# Mutating an antibody Fv against a Sporosarcina recombinase family protein

The target is a recombinase family protein from an unclassified Sporosarcina, and the sequence used may be a single domain of it.

Target sequence: MVNGRDEIIGISYGKYSVRHKQVVSRHQETIDNHAKKQGILILKRYLDISSPHYAESRPQLNMMLRDVQSMKPPVDHLLIYSSCRILRDTESNVRTILEILNYVNTVVLVTEQVTYTADDFKWLATSLIRPGLGAGF

Starting Fv: VH: QVQLQESGPGLVKPSETLSLTCSVSGASIGIVVYIWIRQPAGKGLEWIGRFSSGDYTSYNPSLRSRVTMSVDTSKNQFSLKLTSVTAADTAVYYCARLVITGTSLKLREYWGQGTLVTVSS VL: DIQMTQSPATLSASVGDRVSITCRASQSISDHLAWYQQKPGKAPKLLIYKASSLASGVPSRFSGSGSGSEFTLTISSLQPDDFAIYYCQQLYSSTWTFGQGTKVEIK

Backbone model:
Amino acid sequence: MVNGRDEIIGISYGKYSVRHKQVVSRHQETIDNHAKKQGILILKRYLDISSPHYAESRPQLNMMLRDVQSMKPPVDHLLIYSSCRILRDTESNVRTILEILNYVNTVVLVTEQVTYTADDFKWLATSLIRPGLGAGF
Amino acid sequence: QVQLQESGPGLVKPSETLSLTCSVSGASIGIVVYIWIRQPAGKGLEWIGRFSSGDYTSYNPSLRSRVTMSVDTSKNQFSLKLTSVTAADTAVYYCARLVITGTSLKLREYWGQGTLVTVSS
Amino acid sequence: DIQMTQSPATLSASVGDRVSITCRASQSISDHLAWYQQKPGKAPKLLIYKASSLASGVPSRFSGSGSGSEFTLTISSLQPDDFAIYYCQQLYSSTWTFGQGTKVEIK
Repeated sequence: MVNGRDEIIGISYGKYSVRHKQVVSRHQETIDNHAKKQGILILKRYLDISSPHYAESRPQLNMMLRDVQSMKPPVDHLLIYSSCRILRDTESNVRTILEILNYVNTVVLVTEQVTYTADDFKWLATSLIRPGLGAGF
Repeated sequence: QVQLQESGPGLVKPSETLSLTCSVSGASIGIVVYIWIRQPAGKGLEWIGRFSSGDYTSYNPSLRSRVTMSVDTSKNQFSLKLTSVTAADTAVYYCARLVITGTSLKLREYWGQGTLVTVSS
Repeated sequence: DIQMTQSPATLSASVGDRVSITCRASQSISDHLAWYQQKPGKAPKLLIYKASSLASGVPSRFSGSGSGSEFTLTISSLQPDDFAIYYCQQLYSSTWTFGQGTKVEIK
């Protein structure tokens, strides 16, 4: 059934080390509560938990990139616990994040309590936080 | 209200190190970028370097071998060191802090008043 | 390095005039451009970022346009407070650069 209106669609992403996986539930609950207040349906929750041997591995981030390219309806919101967690990563992983931003409408930074258009957040990330990454985007 | 103030010696001898501190009063919420620029008398603006979240620092290539920036969050200060100075480093030095706040992208900029540093006589 | 070239170097105008300043980049920088105003003896002031977005507290008579390698700062009705030097800056590369400046002076 269609209830006569489109749903506001979101996805969430988080990355954590195995040493800190006890905070995962609390952070996801915070994201879920924010999404509920904003009327956002979270279709999928992507979570990377890394060990020291595979500290740079982001299989869920890579899956998220593949998924957003084919999602129907298109994703409105990418929800993230905090900006510093997503941008503190290898250049390759950050570039994957920036590519995902081409397929979503907004980025929601839950702890900062701000929402940007994906284009504005990409500009912010590549101009002010990690300049020079914009050359490939 | 966020206010910035440069401090440091106004006179530095050639070959020594220019050292400036920018003191920040007040608090800001949001993403923050720390910046140093300079301006020789009668000339345009020259970017020295920037520091942002995640310890991402970049410097003007012409100064990179001589310049270091640092941040002391416990003192609400960020600093500039420029080694092996010459008369060409005489300029007004400005510190700045860019902040992004609110529910939409809206930059706010905070600048110090500038401090003249003269290299020798 | 990405070179930023402003024109004109000096612009003489009267209060109430519409004035425009052009900034050209040596390569495409998309919309990674900012405009600053500087008055004698004072720090620069951010006017425009992301090519066309007004910074906080900037009057609406200021506007920015352009994308790629050519950008324009426009003041729709020049006020006495607007006589200053204007700089563009690229934020595209990791090594930020300023244009050489455009002085707007009273005719």

The site centres on a helical stretch of the target bearing D119, D120, W123, L124, S127, L128 and I129. Around it lie a strand ending at Y116, a loop starting at R130, and a patch near C84 and R88. Numbering is sequential along each chain rather than by an antibody scheme. Binder residues carry a VH or VL label, and unlabelled residues belong to the target.

All structures and outcomes here are computed, with each verdict resting on how a predicted interface scores and none on an experiment. Each mutant is made from, and compared with, the best design so far, called the current lead.

## Mutant 1

VH V33L/G102W/T103Q scores below the starting design. VH L33 rests on L128 just as the valine does. In CDR-H3, VH W102 reaches Q113 and V114 on the target strand, while VH Q103 loses the threonine's faint touch on T115. These contacts do not explain the decline, and the starting design remains the current lead.

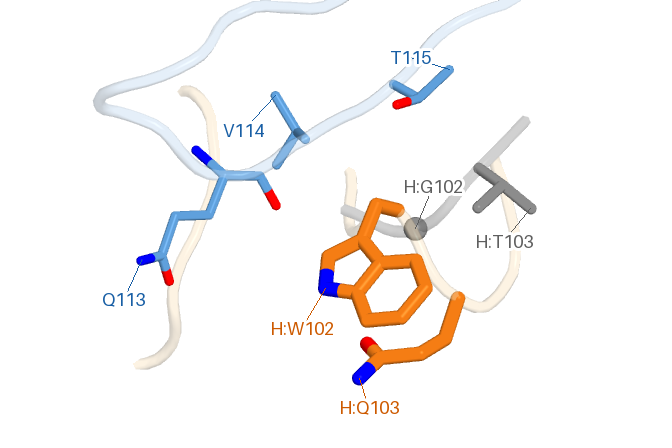
VH G102W/T103Q near Q113, V114 and T115, with the old binder laid onto the new pose, old side chains gray, new ones orange and target residues blue. These views use one predicted model apiece and draw its polar contacts as dashes; some don't hold up in repeat predictions, and the text doesn't count them.

## Mutant 2

With VH L98F/I100V and VL Y92H, the modelled interface improves. VH F98 has no steady target contact, and the smaller VH V100 keeps Y116 and L124 but lets go of L128. VL H92 retains the backbone hydrogen bond to G132 while giving up the tyrosine's contacts with G134 and A135.

Elsewhere, VH S52 settles against I129 and VH L105 against L124. The fit may be better overall, but no single mutation can take the credit. All three carry forward into the current lead.

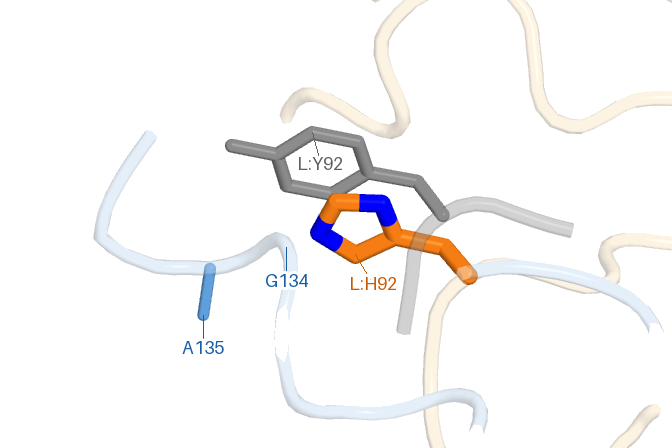
VL Y92H beside target G134 and A135.

## Mutant 3

Predicted affinity is much lower for VH R50I/T101L with VL D31W. VH R50 lies against P131, whereas isoleucine only grazes it. VH L101 stays as peripheral as the threonine. VL W31 covers D119 and W123 but loses the aspartate's side-chain hydrogen bond to W123.

VH L105 also parts from D120 and L124. Added hydrophobic bulk seems a poor trade for these contacts.

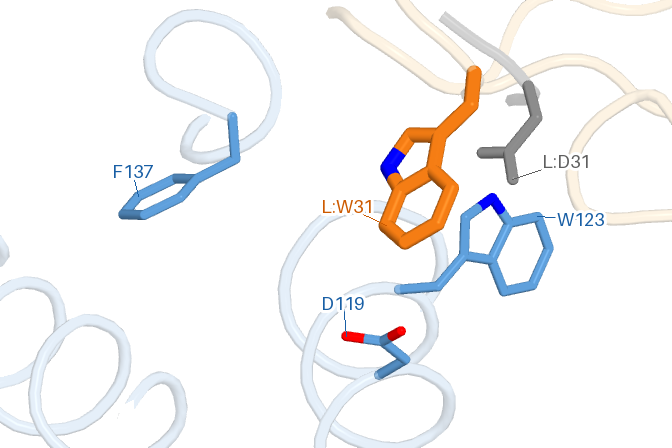
VL D31W with target D119, W123 and F137.

## Mutant 4

VH Y56A with VL D31N/H32S leaves predicted binding essentially unchanged. VH Y56 lies against R88 and R130 and hydrogen-bonds to R130 and the backbone of L87 and D89. Alanine loses all of this, although VH D55 now leans on R130.

VL N31 preserves the hydrogen bonds to W123. VL S32 gives up the histidine's packing on the helix and bonds to S127 instead of T126. The VH tyrosine appears dispensable here despite its many contacts, but a tie does not replace the current lead.

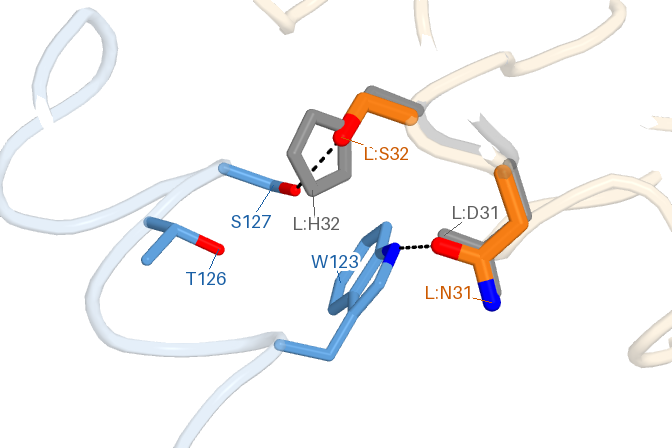
VL D31N/H32S alongside target W123, T126 and S127.

## Mutant 5

The modelled interface deteriorates sharply with VH V33M/Y56D/G102L/S104G. VH M33 still meets L128, and VH L102 and VH G104 merely skim the strand. VH D56 touches R130, but despite their opposite charges forms no salt bridge, and the tyrosine's hydrogen bonds are gone.

VH L105 loses L124 and VH L107 loses L128. Since removing the tyrosine is tolerated in mutant 4, this loosening of CDR-H3 may be the greater problem.

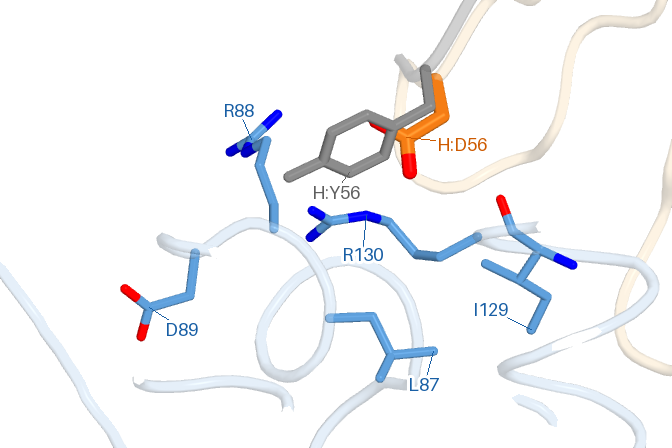
VH Y56D near target L87, R88, D89, I129 and R130.

## Mutant 6

VH V33I/G54I/V100F with VL D31E scores about level with the current lead. VH I33 adds I129 to its contact with L128. VH I54 fills space the glycine leaves open against C84, L87, I129 and R130. VH F100 adds W123 to the valine's partners and makes a backbone hydrogen bond to Y116.

Meanwhile VL E31 keeps only its backbone bond to W123, and VH S52 and VH Y56 lose hydrogen bonds. Nonpolar gains and polar losses may cancel, and none of these mutations is kept.

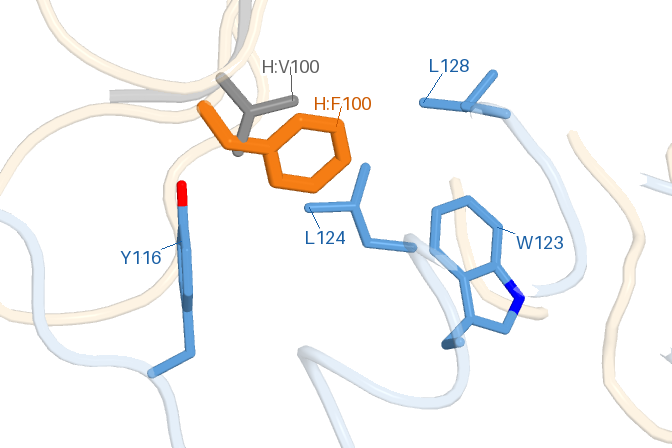
VH V100F among target Y116, W123, L124 and L128.

## Mutant 7

For VH L107N with VL Y49H/L91F, predicted binding is greatly reduced. VH L107 normally sits on L128, but the polar asparagine ends up at V114 and T115. VL H49 loses the tyrosine's contact with W123, while VL F91 meets W123 instead of S127.

The whole pose shifts, taking VH V33 off L128 and VH R50 off P131. Weakening the cover over both W123 and L128 plausibly unseats the Fv.

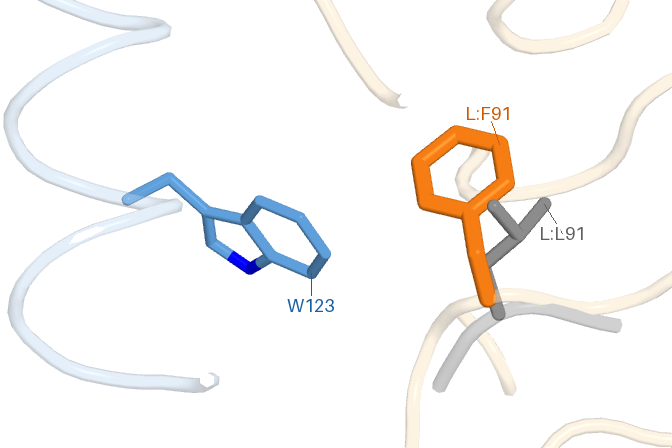
VL L91F at target W123, with the old binder laid onto the new pose.

## Mutant 8

Predicted affinity holds roughly steady with VH V33L/S53Y/Y56G and VL Y49I. VH G56 has no steady contact, but VH Y53 reaches C84, L87 and I129 and hydrogen-bonds to S83, where the serine only brushes I129. One tyrosine may be standing in for the other.

VH L33 stays on L128, and VL I49 stays on W123, suggesting that this position needs nonpolar surface more than a ring. The current lead stands.

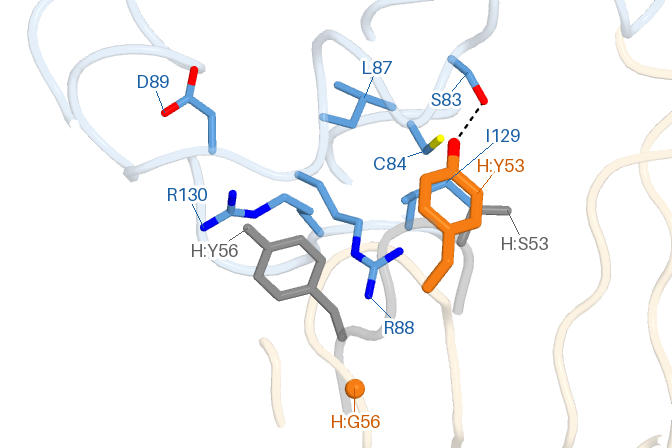
VH S53Y/Y56G with target S83, C84, L87, R88, D89, I129 and R130.

## Mutant 9

VH D55Y/Y56D with VL H32T/K50F scores far below the current lead. The model cannot place this Fv reliably, so only the old contacts are informative.

VH D55 forms a salt bridge with R88, and VL K50 pairs with D119 and D120 while lying on W123. Uncharged aromatics cannot replace those charge pairs, a likely cost. The contacts of VH Y56 near R130 and VL H32 along the helix are put at risk too.

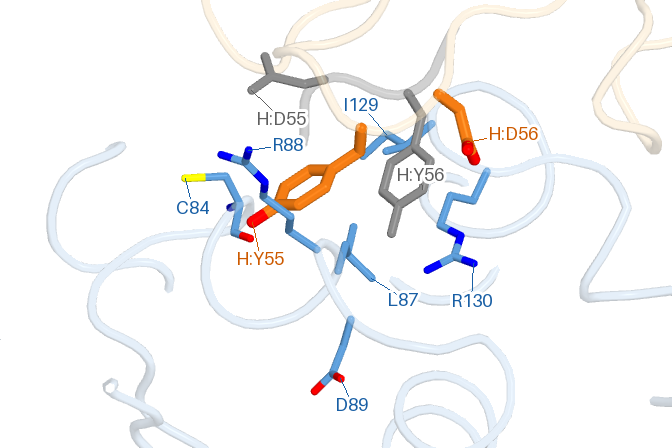
VH D55Y/Y56D laid onto the earlier design's pose, near target C84, L87, R88, D89, I129 and R130.

## Mutant 10

With VH V33Y/G54Q/L105F and VL S94R, predicted affinity is lower. VH Y33 adds a contact with I129, VH Q54 engages C84 and R88, and VH F105 extends the leucine's reach to Y116.

However, VL R94 brings a positive charge close to R130, where the serine is neutral, and VH I31 and VH S52 both lose I129. Repulsion and displaced neighbours may outweigh the added packing.

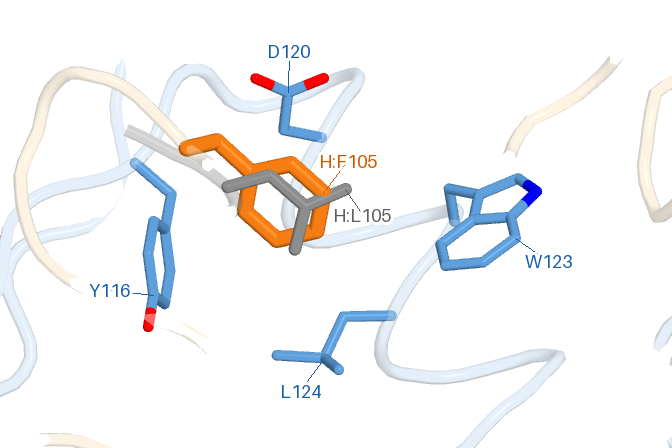
VH L105F against target Y116, D120, W123 and L124.

## Mutant 11

Predicted binding is reduced by VH Y34W/V100I/S104R with VL H92Y. Two of these restore starting residues: VH I100 regains L128, and VL Y92 again covers G134 and A135. VH W34, like the tyrosine, has no steady target contact, and VH R104 only brushes T115.

VL H32 switches its hydrogen bond from T126 to S127 and loses some packing. The contacts offer no clear cause for the drop.

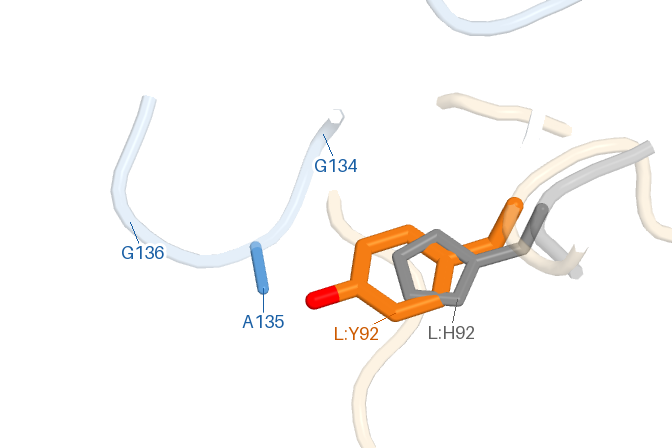
VL H92Y beside target G134, A135 and G136.

## Mutant 12

VH I31F/Y56A/T103R with VL D31N makes the modelled interface deteriorate. VH F31 leaves Y116, keeps I129 and spreads over S83, L109, F121 and L124. VH A56 sheds the tyrosine's contacts, VL N31 keeps its bonds to W123, and VH R103 stays marginal at T115.

VH Y56A and VL D31N are tolerated in mutant 4, so suspicion falls on the bulky phenylalanine or the new arginine, though neither is tested alone.

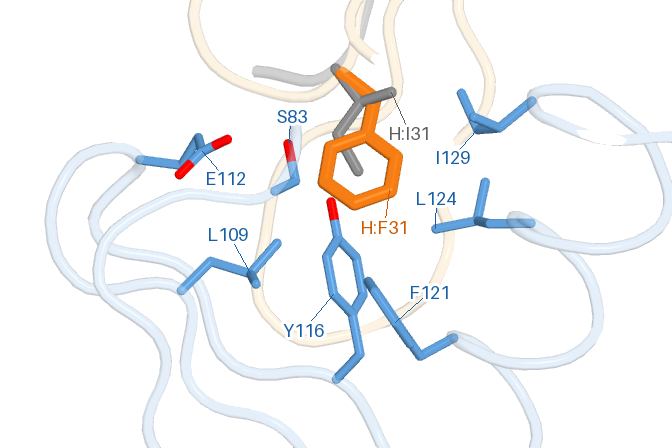
VH I31F among target S83, L109, E112, Y116, F121, L124 and I129.

## Mutant 13

Predicted affinity falls steeply for VH Y56Q/L107V with VL L91F/H92N. No trustworthy pose emerges. In the current lead, VH Y56 and VL H92 contact the loop at R130 and G132, while VH L107 and VL L91 hold the adjacent helix residues L128 and S127.

As in mutant 7, VH L107 is replaced together with VL L91F. This pair of leucines may help seat the helix, but their separate roles remain unresolved.

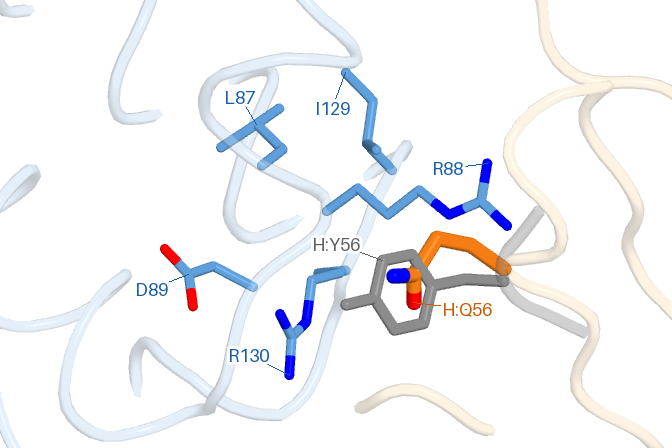
VH Y56Q laid onto the earlier design's pose, near target L87, R88, D89, I129 and R130.

## Mutant 14

VH I31T/G54S/V100F with VL H92M scores above the current lead. VH T31 trades the isoleucine's contacts with Y116 and I129 for a hydrogen bond to E112 and packing on L124. VH S54 bonds to S83 and nestles against C84 and L87. VH F100 adds W123 to Y116 and L124, and VL M92 keeps the G132 backbone bond while covering G134 and A135.

VH S52 and VH Y56 lose hydrogen bonds, but small hydroxyl groups flanking a fuller hydrophobic centre seem to suit this surface. VH V100F also appears in the neutral mutant 6, so the gain is best assigned to the combination. All four mutations enter the current lead.

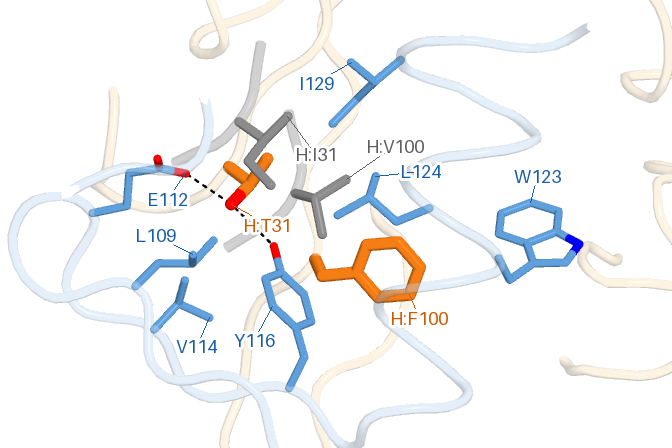
VH I31T/V100F with target L109, E112, V114, Y116, W123, L124 and I129.

## Mutant 15

The modelled interface deteriorates with VH T31K/S54E/L105I. VH K31 touches E112 but forms no salt bridge, and loses the threonine's hydrogen bond and its contact with L124. VH E54 keeps the bond to S83 and extends to I129, though this puts a charge against a largely nonpolar patch.

VH I105 only skims the strand, where leucine rests on V114 and Y116. Side-chain shape may matter here as much as hydrophobicity.

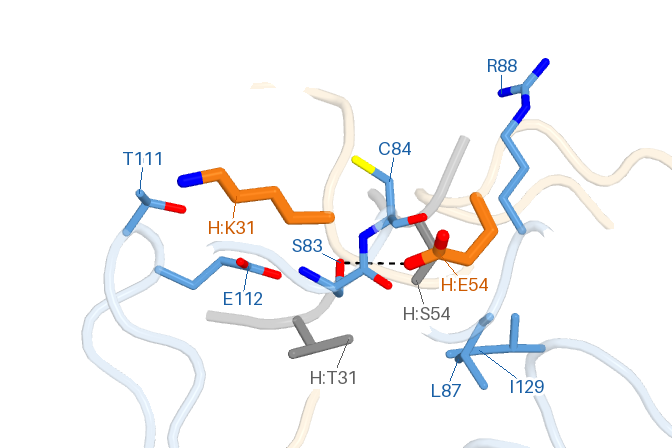
VH T31K/S54E near target S83, C84, L87, R88, T111, E112 and I129.

## Mutant 16

VL D31I/H32S/W96H leaves predicted binding much reduced. VL I31 keeps the backbone bond to W123 and packs against it. VL S32 still bonds to S127 but loses T126. VL H96 retains the tryptophan's contacts with the S127 backbone and P131, yet no longer reaches L128. VH S54 also loses its bond to S83.

VL H32S is tolerated in mutant 4, so the smaller ring beside L128 is a plausible cause, although VL D31I may contribute.

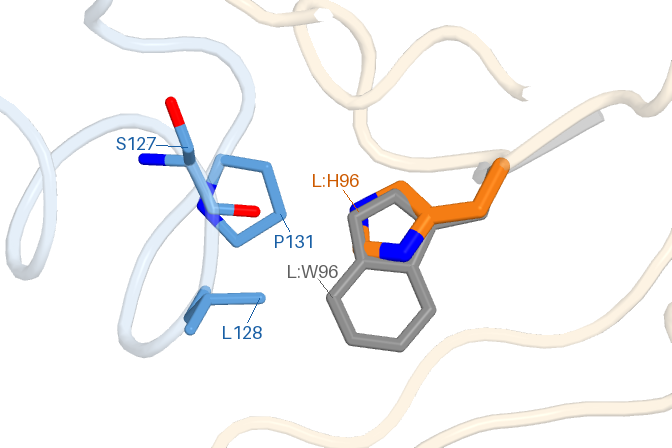
VL W96H beside target S127, L128 and P131.

## The resulting design

The best design overall is mutant 14, which differs from the start by VH I31T/G54S/L98F/I100F and VL Y92M. It scores far above the starting Fv, and its interface is predicted with confidence.

Final Fv: VH: QVQLQESGPGLVKPSETLSLTCSVSGASIGTVVYIWIRQPAGKGLEWIGRFSSSDYTSYNPSLRSRVTMSVDTSKNQFSLKLTSVTAADTAVYYCARFVFTGTSLKLREYWGQGTLVTVSS VL: DIQMTQSPATLSASVGDRVSITCRASQSISDHLAWYQQKPGKAPKLLIYKASSLASGVPSRFSGSGSGSEFTLTISSLQPDDFAIYYCQQLMSSTWTFGQGTKVEIK

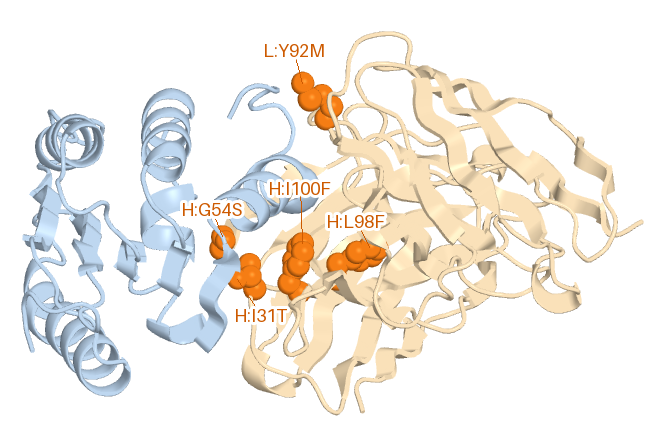
The whole final complex, with the target pale blue, the binder pale orange and the side chains that differ from the start as orange spheres.

## What the target wants from a binder

Because mutations come in groups, preferences at single positions are inferences. The predictions favor hydrophobic cover over Y116, W123, L124 and L128. Phenylalanine at VH 100, leucines at VH 105 and VH 107, valine or a similar aliphatic residue at VH 33, tyrosine or isoleucine at VL 49, and tryptophan at VL 96 supply it. VL L91 sits beside them on S127.

Around that centre, they favor small hydroxyl side chains at VH 31 and VH 54, facing E112 and S83, and complementary charges: VL K50 for D119 and D120, and VH D55 for R88. Along the loop, VH R50 rests on P131, and VL M92 adds packing to its backbone bond with G132. VH Y56 can give way to alanine or glycine in some combinations.

The models argue against uncovering the central helix, removing the salt bridges, or placing a positive charge near R130. Extra bulk at the tip of CDR-H3 brings no predicted gain in these mutants, and more contacts alone are no promise of a better modelled interface.